# Shaping a nanobody against a TyeA family protein

The target is a TyeA family gatekeeper subunit of a type III secretion system, from Spartinivicinus.

Target sequence: MYNKEQFFKDLLVLQDKSWVRANDIDNFVNALNLKDAEEVIGFLQQFKQLVREIPVEAFNDMDHRFNLLEAIQEALDIAIEKEEDELQ

The site combines helical surfaces with a loop at target residues N33 to D36. The binder is a 124-residue nanobody whose CDR2 and CDR3 loops make the starting contacts. Numbering is sequential along each chain.

Starting design: QVQLVESGGGSVQAGGSLRLSCAASGSISDFYAMAWFRQAPGKGREGVAVISRRPYYADAVKGRFTISQDNAKNTLYLQMNSLKPEDTAMYYCAALKYYKLFEQWFDESTYDYWGQGTQVTVSS

The two are predicted to dock like this:
Amino acid sequence: MYNKEQFFKDLLVLQDKSWVRANDIDNFVNALNLKDAEEVIGFLQQFKQLVREIPVEAFNDMDHRFNLLEAIQEALDIAIEKEEDELQ
Amino acid sequence: QVQLVESGGGSVQAGGSLRLSCAASGSISDFYAMAWFRQAPGKGREGVAVISRRPYYADAVKGRFTISQDNAKNTLYLQMNSLKPEDTAMYYCAALKYYKLFEQWFDESTYDYWGQGTQVTVSS
């Protein structure tokens, strides 16, 4: 189970960037050593939900929270599209 | 620690066939992808064939080369048919253990583990 302590550490690493991109999400996910797209998609969905549950005041600013959620969604969309293409 | 060891290289006349093998020290079913690369003298290392959920081939080898794996033997294969002098190169086995969102299948930077290579020489 992905615990709260690890979640906040990961969040701080991503907040250290002035603008988060899907590649930043990729680097973060790569460090988790996940085996396949199903595990990555499941993790990203969970991580996205955890970010949504954080009060806005816990972020450096409102634009960063929005940027982070968009980057996570972009990474999700790419992983889903890739899995669909490979199953054809 | 993963070790990859290639074998099956050699000299052959144009039009001939060779089959390369890559023995892995661990279970190849644990890898997200495996690949063959090659490097001709004075050139960069280029991707030849990749197997993940399915095979992928460089345009130069499509229809002539077949990548496959045998999980029971922990071995990756490259069947090379209709060989041309242009296929002369050192051939390397490579592996990627974990999923990557932005992988480039034919970019050597995608792969974490490498063998030391086996020489293929095709005479005209």
């Amino acid at each position: 189970m992905y615990n709260k302590e690890q979640f906040f550490k990961d969040l701080l690493v991503l907040q250290d960037k002035s603008w988060v991109r899907a590649n930043d999400i990729d680097n973060f996910v790569n460090a988790l050593n996940l085996k396949d797209a199903e595990e990555v998609i499941g993790f990203l969905q969970q991580f996205k939900q955890l970010v949504r549950e954080i009060p806005v005041e816990a972020f450096n600013d409102m634009d960063h929270r929005f940027n982070l959620l968009e980057a996570i969604q972009e990474a999700l969309d790419i992983a889903i599209e890739k899995e669909e293409d490979e199953l054809q | 620690q993963v070790q990859l060891v290639e074998s099956g290289g050699g000299s052959v006349q144009a039009g001939g066939s060779l089959r390369l093998s890559c023995a892995a020290s661990g279970s190849i079913s644990d890898f997200y992808a495996m690949a063959w690369f090659r490097q001709a003298p004075g050139k960069g290392r280029e991707g030849v064939a990749v197997i993940s959920r399915r095979p992928y081939y460089a345009d130069a080898v499509k229809g002539r080369f077949t990548i496959s794996q045998d999980n029971a033997k922990n071995t990756l294969y490259l069947q090379m048919n209709s060989l041309k002098p242009e296929d002369t190169a050192m051939y390397y086995c490579a592996a990627l253990k974990y999923y990557k969102l932005f992988e480039q299948w034919f970019d050597e930077s995608t792969y974490d583990y490498w063998g030391q290579g086996t020489q293929v020489t095709v005479s005209s």

Every structure and outcome here is a prediction, not a laboratory measurement. Each round makes substitutions in the binder and compares the result with the best design so far.

## Round 1: S52N + K100H

Binder S52, in CDR2, grazes target E86, while K100, in CDR3, has a backbone hydrogen bond with target K82. What S52N + K100H produces is weaker predicted binding. The variant cannot be placed reliably, so contacts offer no explanation. We keep the starting design.

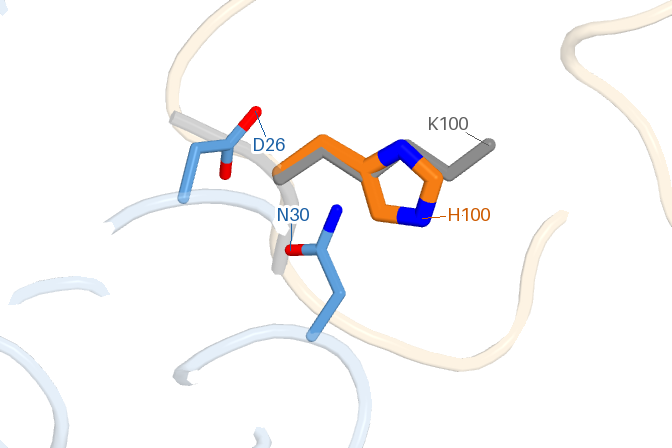
K100H near target D26 and N30, with the old side chain gray, the new one orange and target residues blue. Throughout, dashed lines are the polar contacts of just the one model drawn; the text counts only contacts that most of the models share.

## Round 2: R53K + K100H

Binder R53, in CDR2, forms a salt bridge with target E83 and rests against E86; K100 has its backbone bond to target K82. Here R53K + K100H lowers predicted binding, and we discard it. The pose is again uncertain. K100H is common to both losses, which makes it a suspect, though it is never tested alone.

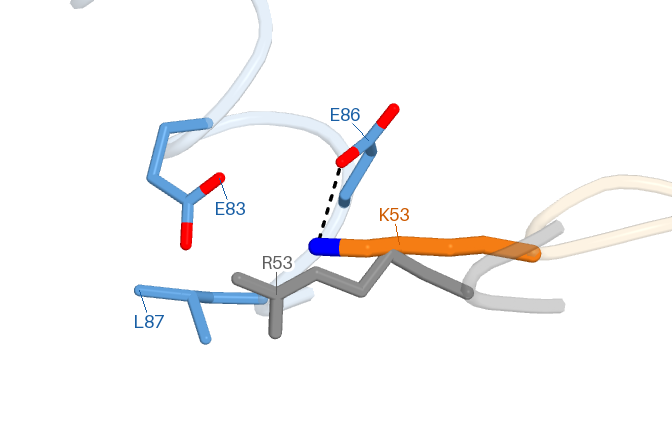
R53K with target E83, E86 and L87.

## Round 3: Y98Q + E103D

In CDR3, Y98 lies against target N33, L34 and K35, while E103 pairs with target K82 but sits near the like-charged E86. The predicted effect of Y98Q + E103D on affinity is strongly detrimental, and the pair is dropped. No dependable pose emerges. Losing the aromatic surface or shortening the acid's reach could each be responsible.

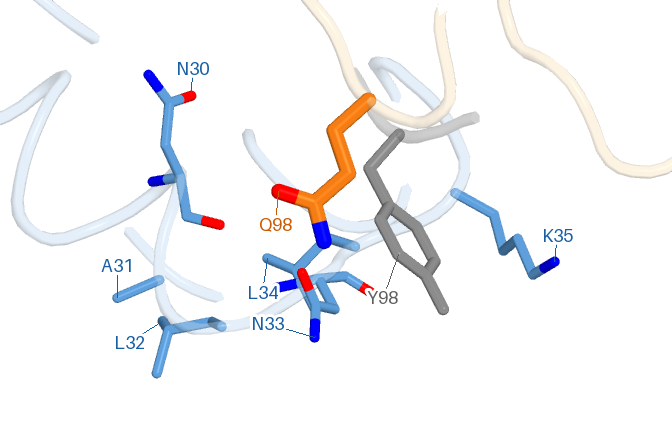
Y98Q, overlaid on the earlier design's pose, beside target N30 to K35.

## Round 4: Q104P + T110S

Neither Q104 nor T110, both in CDR3, touches the target consistently. Introduced into the best design so far, Q104P + T110S produces no net change in predicted binding. The new residues also stay clear, which probably explains the tolerance. Elsewhere, binder Y32 and S52 replace Y56 in hydrogen bonding to target E86. The starting design stays.

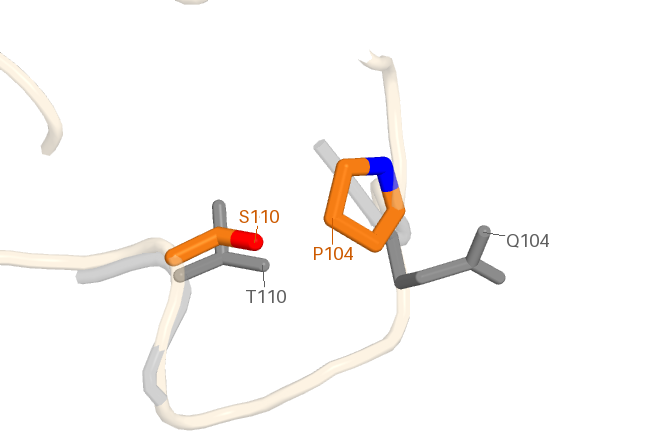
Q104P + T110S, with no target residue close enough to draw.

## Round 5: K100L

This round changes only binder K100, with its backbone bond to target K82. What K100L produces is weaker predicted binding, so lysine stays. The pose is unresolved, and a backbone bond does not explain a side-chain preference. Lysine's charge may suit the nearby target D26, which would also fit the histidine results.

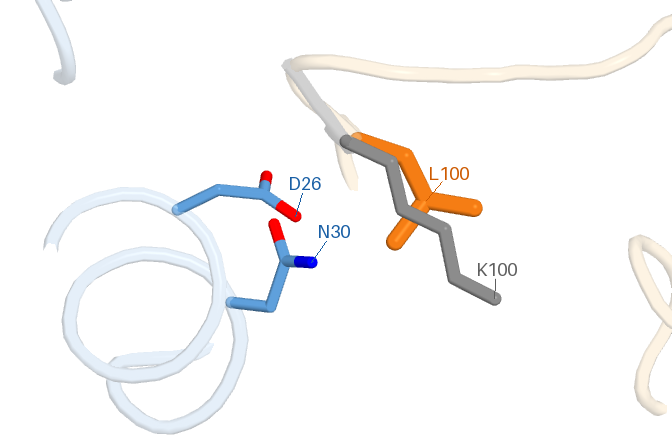
K100L near target D26 and N30.

## Round 6: Y32H + Q104T

Binder Y32, in CDR1, only brushes target K35, K82 and E86, and Q104 has no lasting contact. Here Y32H + Q104T raises predicted binding, and both substitutions are carried forward.

H32 hydrogen bonds to the backbone of target K35, while T104 stays off the target. Binder D30 also gains a salt bridge with K35. The compact, polar imidazole may fit the target loop better than tyrosine, but the two substitutions are not separated.

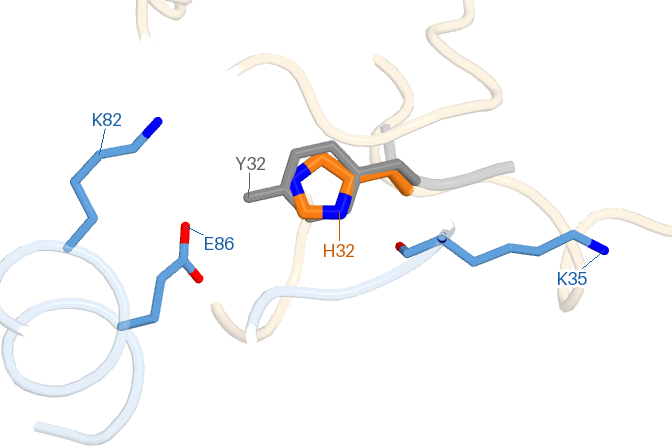
Y32H with target K35, K82 and E86.

## Round 7: Y99F

Binder Y99, in CDR3, makes a backbone-to-backbone hydrogen bond with target L34 and packs against D36, A37 and V40. The expected effect of Y99F on affinity is beneficial, and we keep it.

F99 extends the backbone pairing to target K35 and the packing to A79 and K82. Removing the hydroxyl probably lets the ring settle among nonpolar groups without burying a polar one. Elsewhere, binder R54 and Y56 engage target D85, and S29 replaces D30 as a partner of target K35.

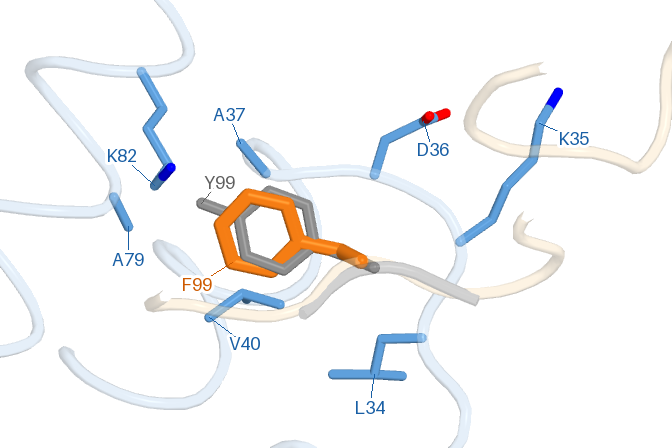
Y99F among target L34 to A37, V40, A79 and K82.

## Round 8: R54I + Y98H

Binder R54, in CDR2, holds target D85 through a salt bridge and a hydrogen bond to its backbone; Y98 covers target N33 and L34. Introduced into the best design so far, R54I + Y98H produces a loss in predicted binding and is set aside.

H98 keeps the packing and bonds to the backbone of target N33. I54, however, hardly reaches D85, and binder Y56 loses its bond there too. Giving up the charge pair is a plausible cause.

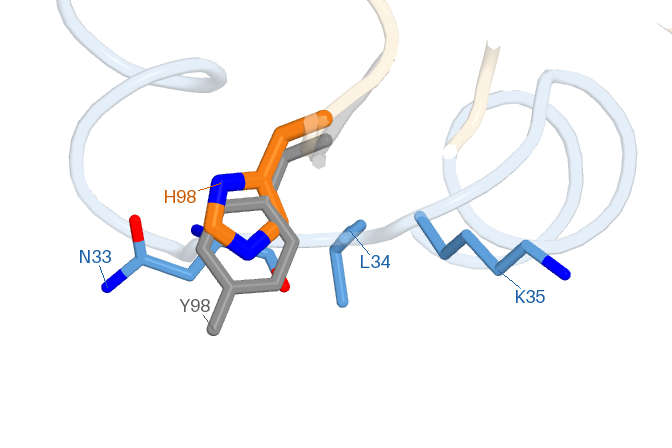
Y98H against target N33, L34 and K35.

## Round 9: R53K + L101I

Binder R53 has a backbone hydrogen bond with target E86 and leans on E86 and L87. L101, in CDR3, has one with target D26 and packs against D26, A75, I78 and A79. What R53K + L101I produces is tighter predicted binding, so both are adopted.

K53 retains the E86 contacts. I101 trades target A75 and A79 for V40 and adds a backbone bond with K82. Its branching may suit this hydrophobic patch, although either substitution could supply the gain.

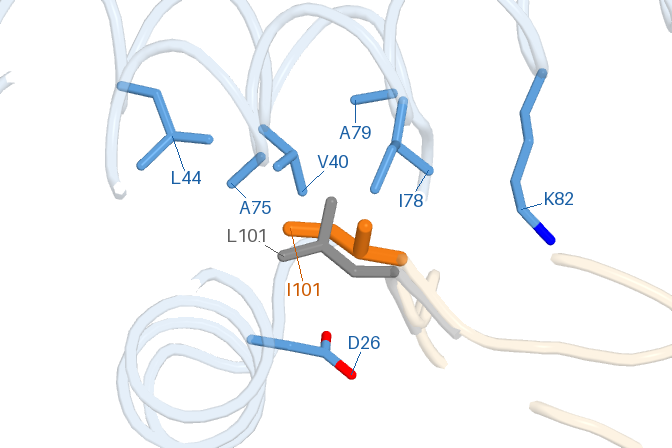
L101I among target D26, V40, L44, A75, I78, A79 and K82.

## Round 10: S29D + F99R

Binder S29, in CDR1, has a backbone bond with target K35. F99 pairs with the backbone of target L34 and K35 and packs from D36 across to K82. Here S29D + F99R sharply lowers predicted binding, and we discard it.

D29 loses steady contact. R99 gains a salt bridge with target E86, but crowds the positive K82 and loses A79 and the K35 backbone bond. Binder H32 also releases the target loop. A charge probably suits this largely nonpolar spot poorly, though S29D may contribute.

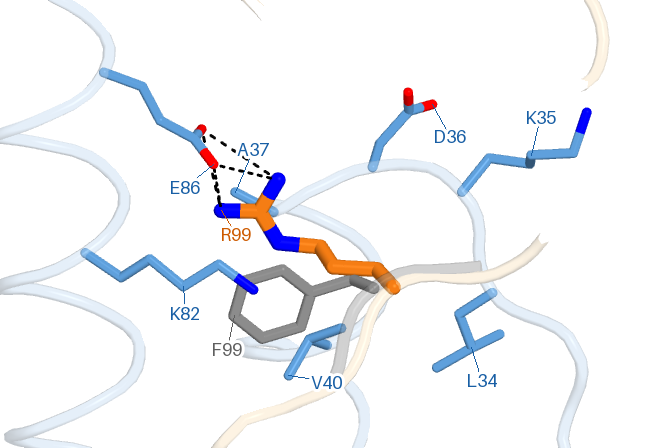
F99R among target L34 to A37, V40, K82 and E86.

## Round 11: S29E + R54S

Binder S29 still bonds to target K35, and R54 to target D85. The predicted effect of S29E + R54S on affinity is detrimental, so neither is kept. E29 preserves the backbone bond, but S54 merely skims target E86, and binder Y56 again lets go of D85. Serine's lack of reach and charge is the likelier cause.

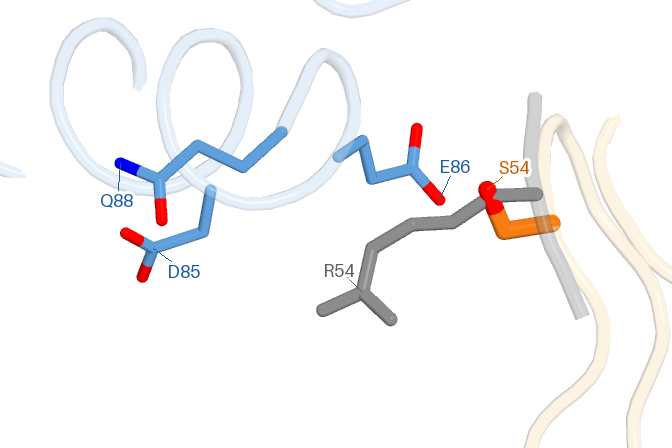
R54S near target D85, E86 and Q88.

## Round 12: R54M + K100N

Binder R54 pairs with target D85, while K100 now only lightly touches target D26, N30 and K82. Introduced into the best design so far, R54M + K100N produces a large loss in predicted binding and is dropped.

M54 rests on target Q88 and N100 hydrogen bonds to target N30, but R54's and Y56's bonds to D85 are gone. Length apparently cannot replace charge at position 54, and removing a second positive charge near an acidic surface may deepen the loss.

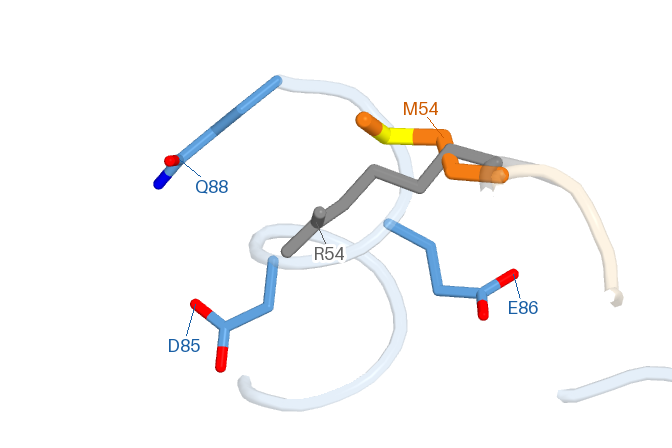
R54M near target D85, E86 and Q88.

## Round 13: F102L + E103P

In CDR3, F102 packs against target A22, N23, D26 and I78. E103 now lies against target K82, with a backbone bond to it, and is close to the like-charged E86. What F102L + E103P produces is tighter predicted binding, and both are carried forward.

L102 gives up I78 but gains a backbone bond with D26, and P103 keeps the bond to K82. Binder H32 now bonds to target E86, and K53 pairs with target D36. Relieved repulsion, a stiffer loop or leucine's fit could each help.

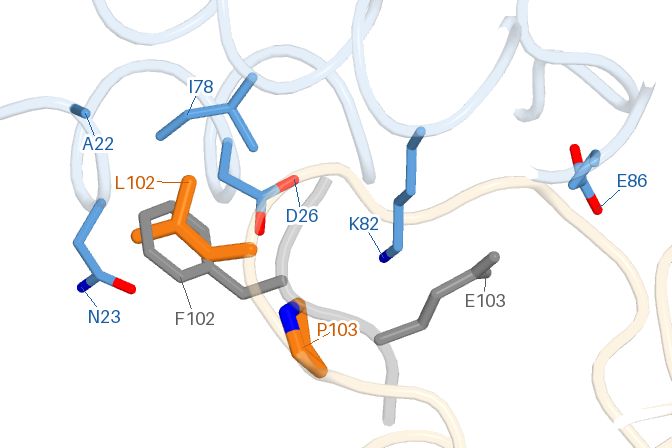
F102L + E103P with target A22, N23, D26, I78, K82 and E86.

## Round 14: K53R + I101L

Binder K53 pairs with target D36 and touches E86. I101 has backbone bonds with target D26 and K82 and packs against D26, V29, V40, A75, I78 and A79. Here K53R + I101L greatly lowers predicted binding, so we keep lysine and isoleucine.

R53 exchanges the D36 salt bridge for a backbone bond with E86. L101 loses V29, V40 and the D26 bond. This reversal of round 9 suggests that exact shape matters even when chemistry is conserved, without showing which position matters more.

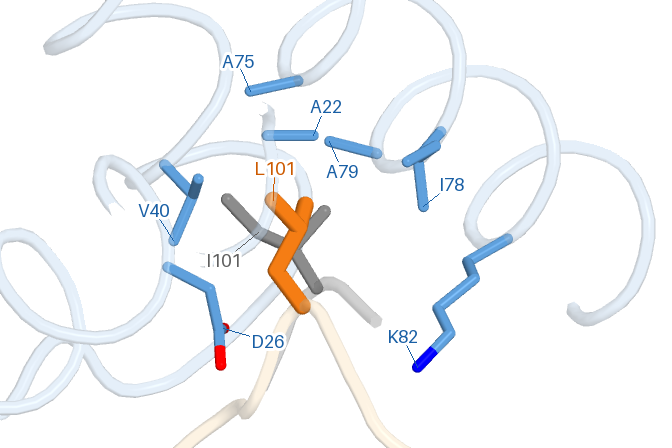
I101L among target A22, D26, V40, A75, I78, A79 and K82.

## Round 15: Y56H

Binder Y56, in CDR2, hydrogen bonds to target D85. The expected effect of Y56H on affinity is detrimental, and tyrosine stays.

H56 bonds to target E86 instead. Binder H32 loses its bonds to target D36 and E86, and K53 leaves D36 for target E38 and E83. The shorter ring probably cannot reach D85, and the new salt bridges seem not to compensate.

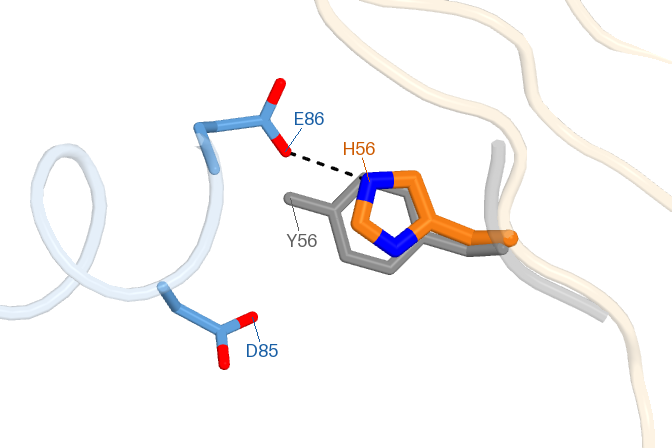
Y56H with target D85 and E86.

## Round 16: H32N

Binder H32 hydrogen bonds to target D36, E86 and the backbone of K35. Introduced into the best design so far, H32N produces a large loss in predicted binding and is discarded. Its pose is too uncertain to read. Histidine may have the geometry to link these partners, with asparagine too short and tyrosine too bulky.

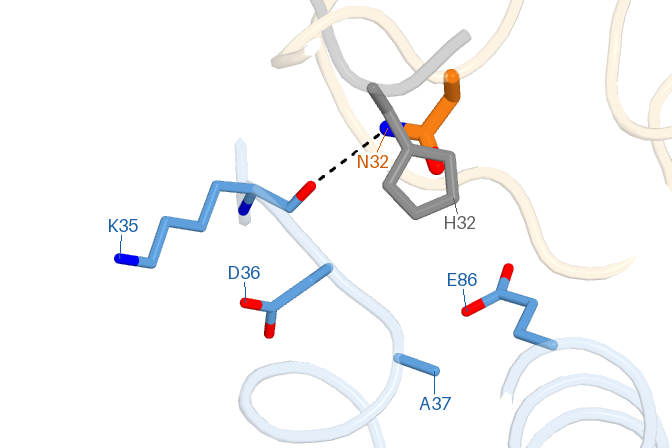
H32N near target K35, D36, A37 and E86.

## Round 17: I101R + L102I

Binder I101 fills the hydrophobic patch around target V40 and I78, and L102 lies against target A22, N23 and D26. What I101R + L102I produces is much weaker predicted binding, so it is not kept. No reliable pose is found. Burying arginine's charge is the likely problem, although branching at position 102 may also interfere.

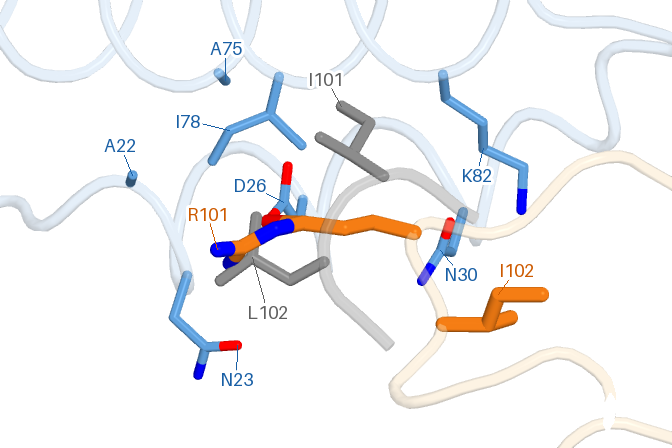
I101R + L102I near target A22, N23, D26, N30, A75, I78 and K82.

## The final design

The best design overall comes from round 13 and carries Y32H + R53K + Y99F + L101I + F102L + E103P + Q104T. Its interface is confidently modelled, and its predicted binding is far stronger than at the start.

Final design: QVQLVESGGGSVQAGGSLRLSCAASGSISDFHAMAWFRQAPGKGREGVAVISKRPYYADAVKGRFTISQDNAKNTLYLQMNSLKPEDTAMYYCAALKYFKILPTWFDESTYDYWGQGTQVTVSS

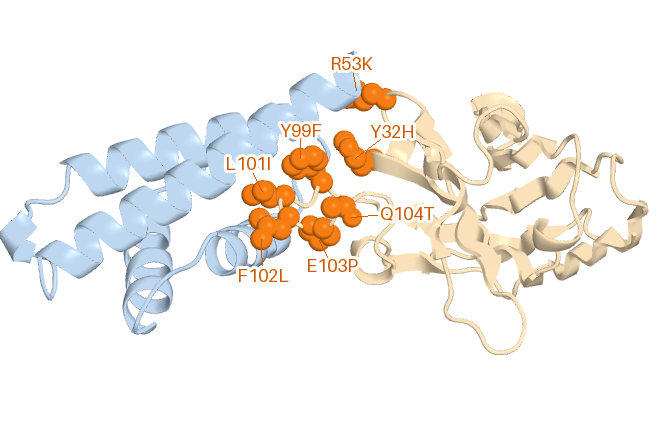
The final complex, with the target pale blue, the binder pale orange and the changed side chains as orange spheres.

## What this target wants

The predictions favor a nonpolar CDR3 core: phenylalanine at binder position 99 against target A37, V40 and A79, and isoleucine at 101 against V29, V40 and I78. Backbone hydrogen bonds to target D26, L34, K35 and K82 secure it. Around it, they favor binder Y98 on the target loop, K100, and L102 together with P103.

At the acidic rim, they favor binder H32 linking target K35, D36 and E86, K53 pairing with D36, and R54 and Y56 holding D85. Single substitutions support the choices at binder positions 32, 56, 99 and 100; the rest depend on paired changes.

The predictions argue against charge at binder positions 99 and 101, neutral replacements for R54 or K100, and shorter side chains in place of H32 or Y56. A new hydrogen bond or salt bridge is no guarantee of better predicted binding when it displaces these contacts.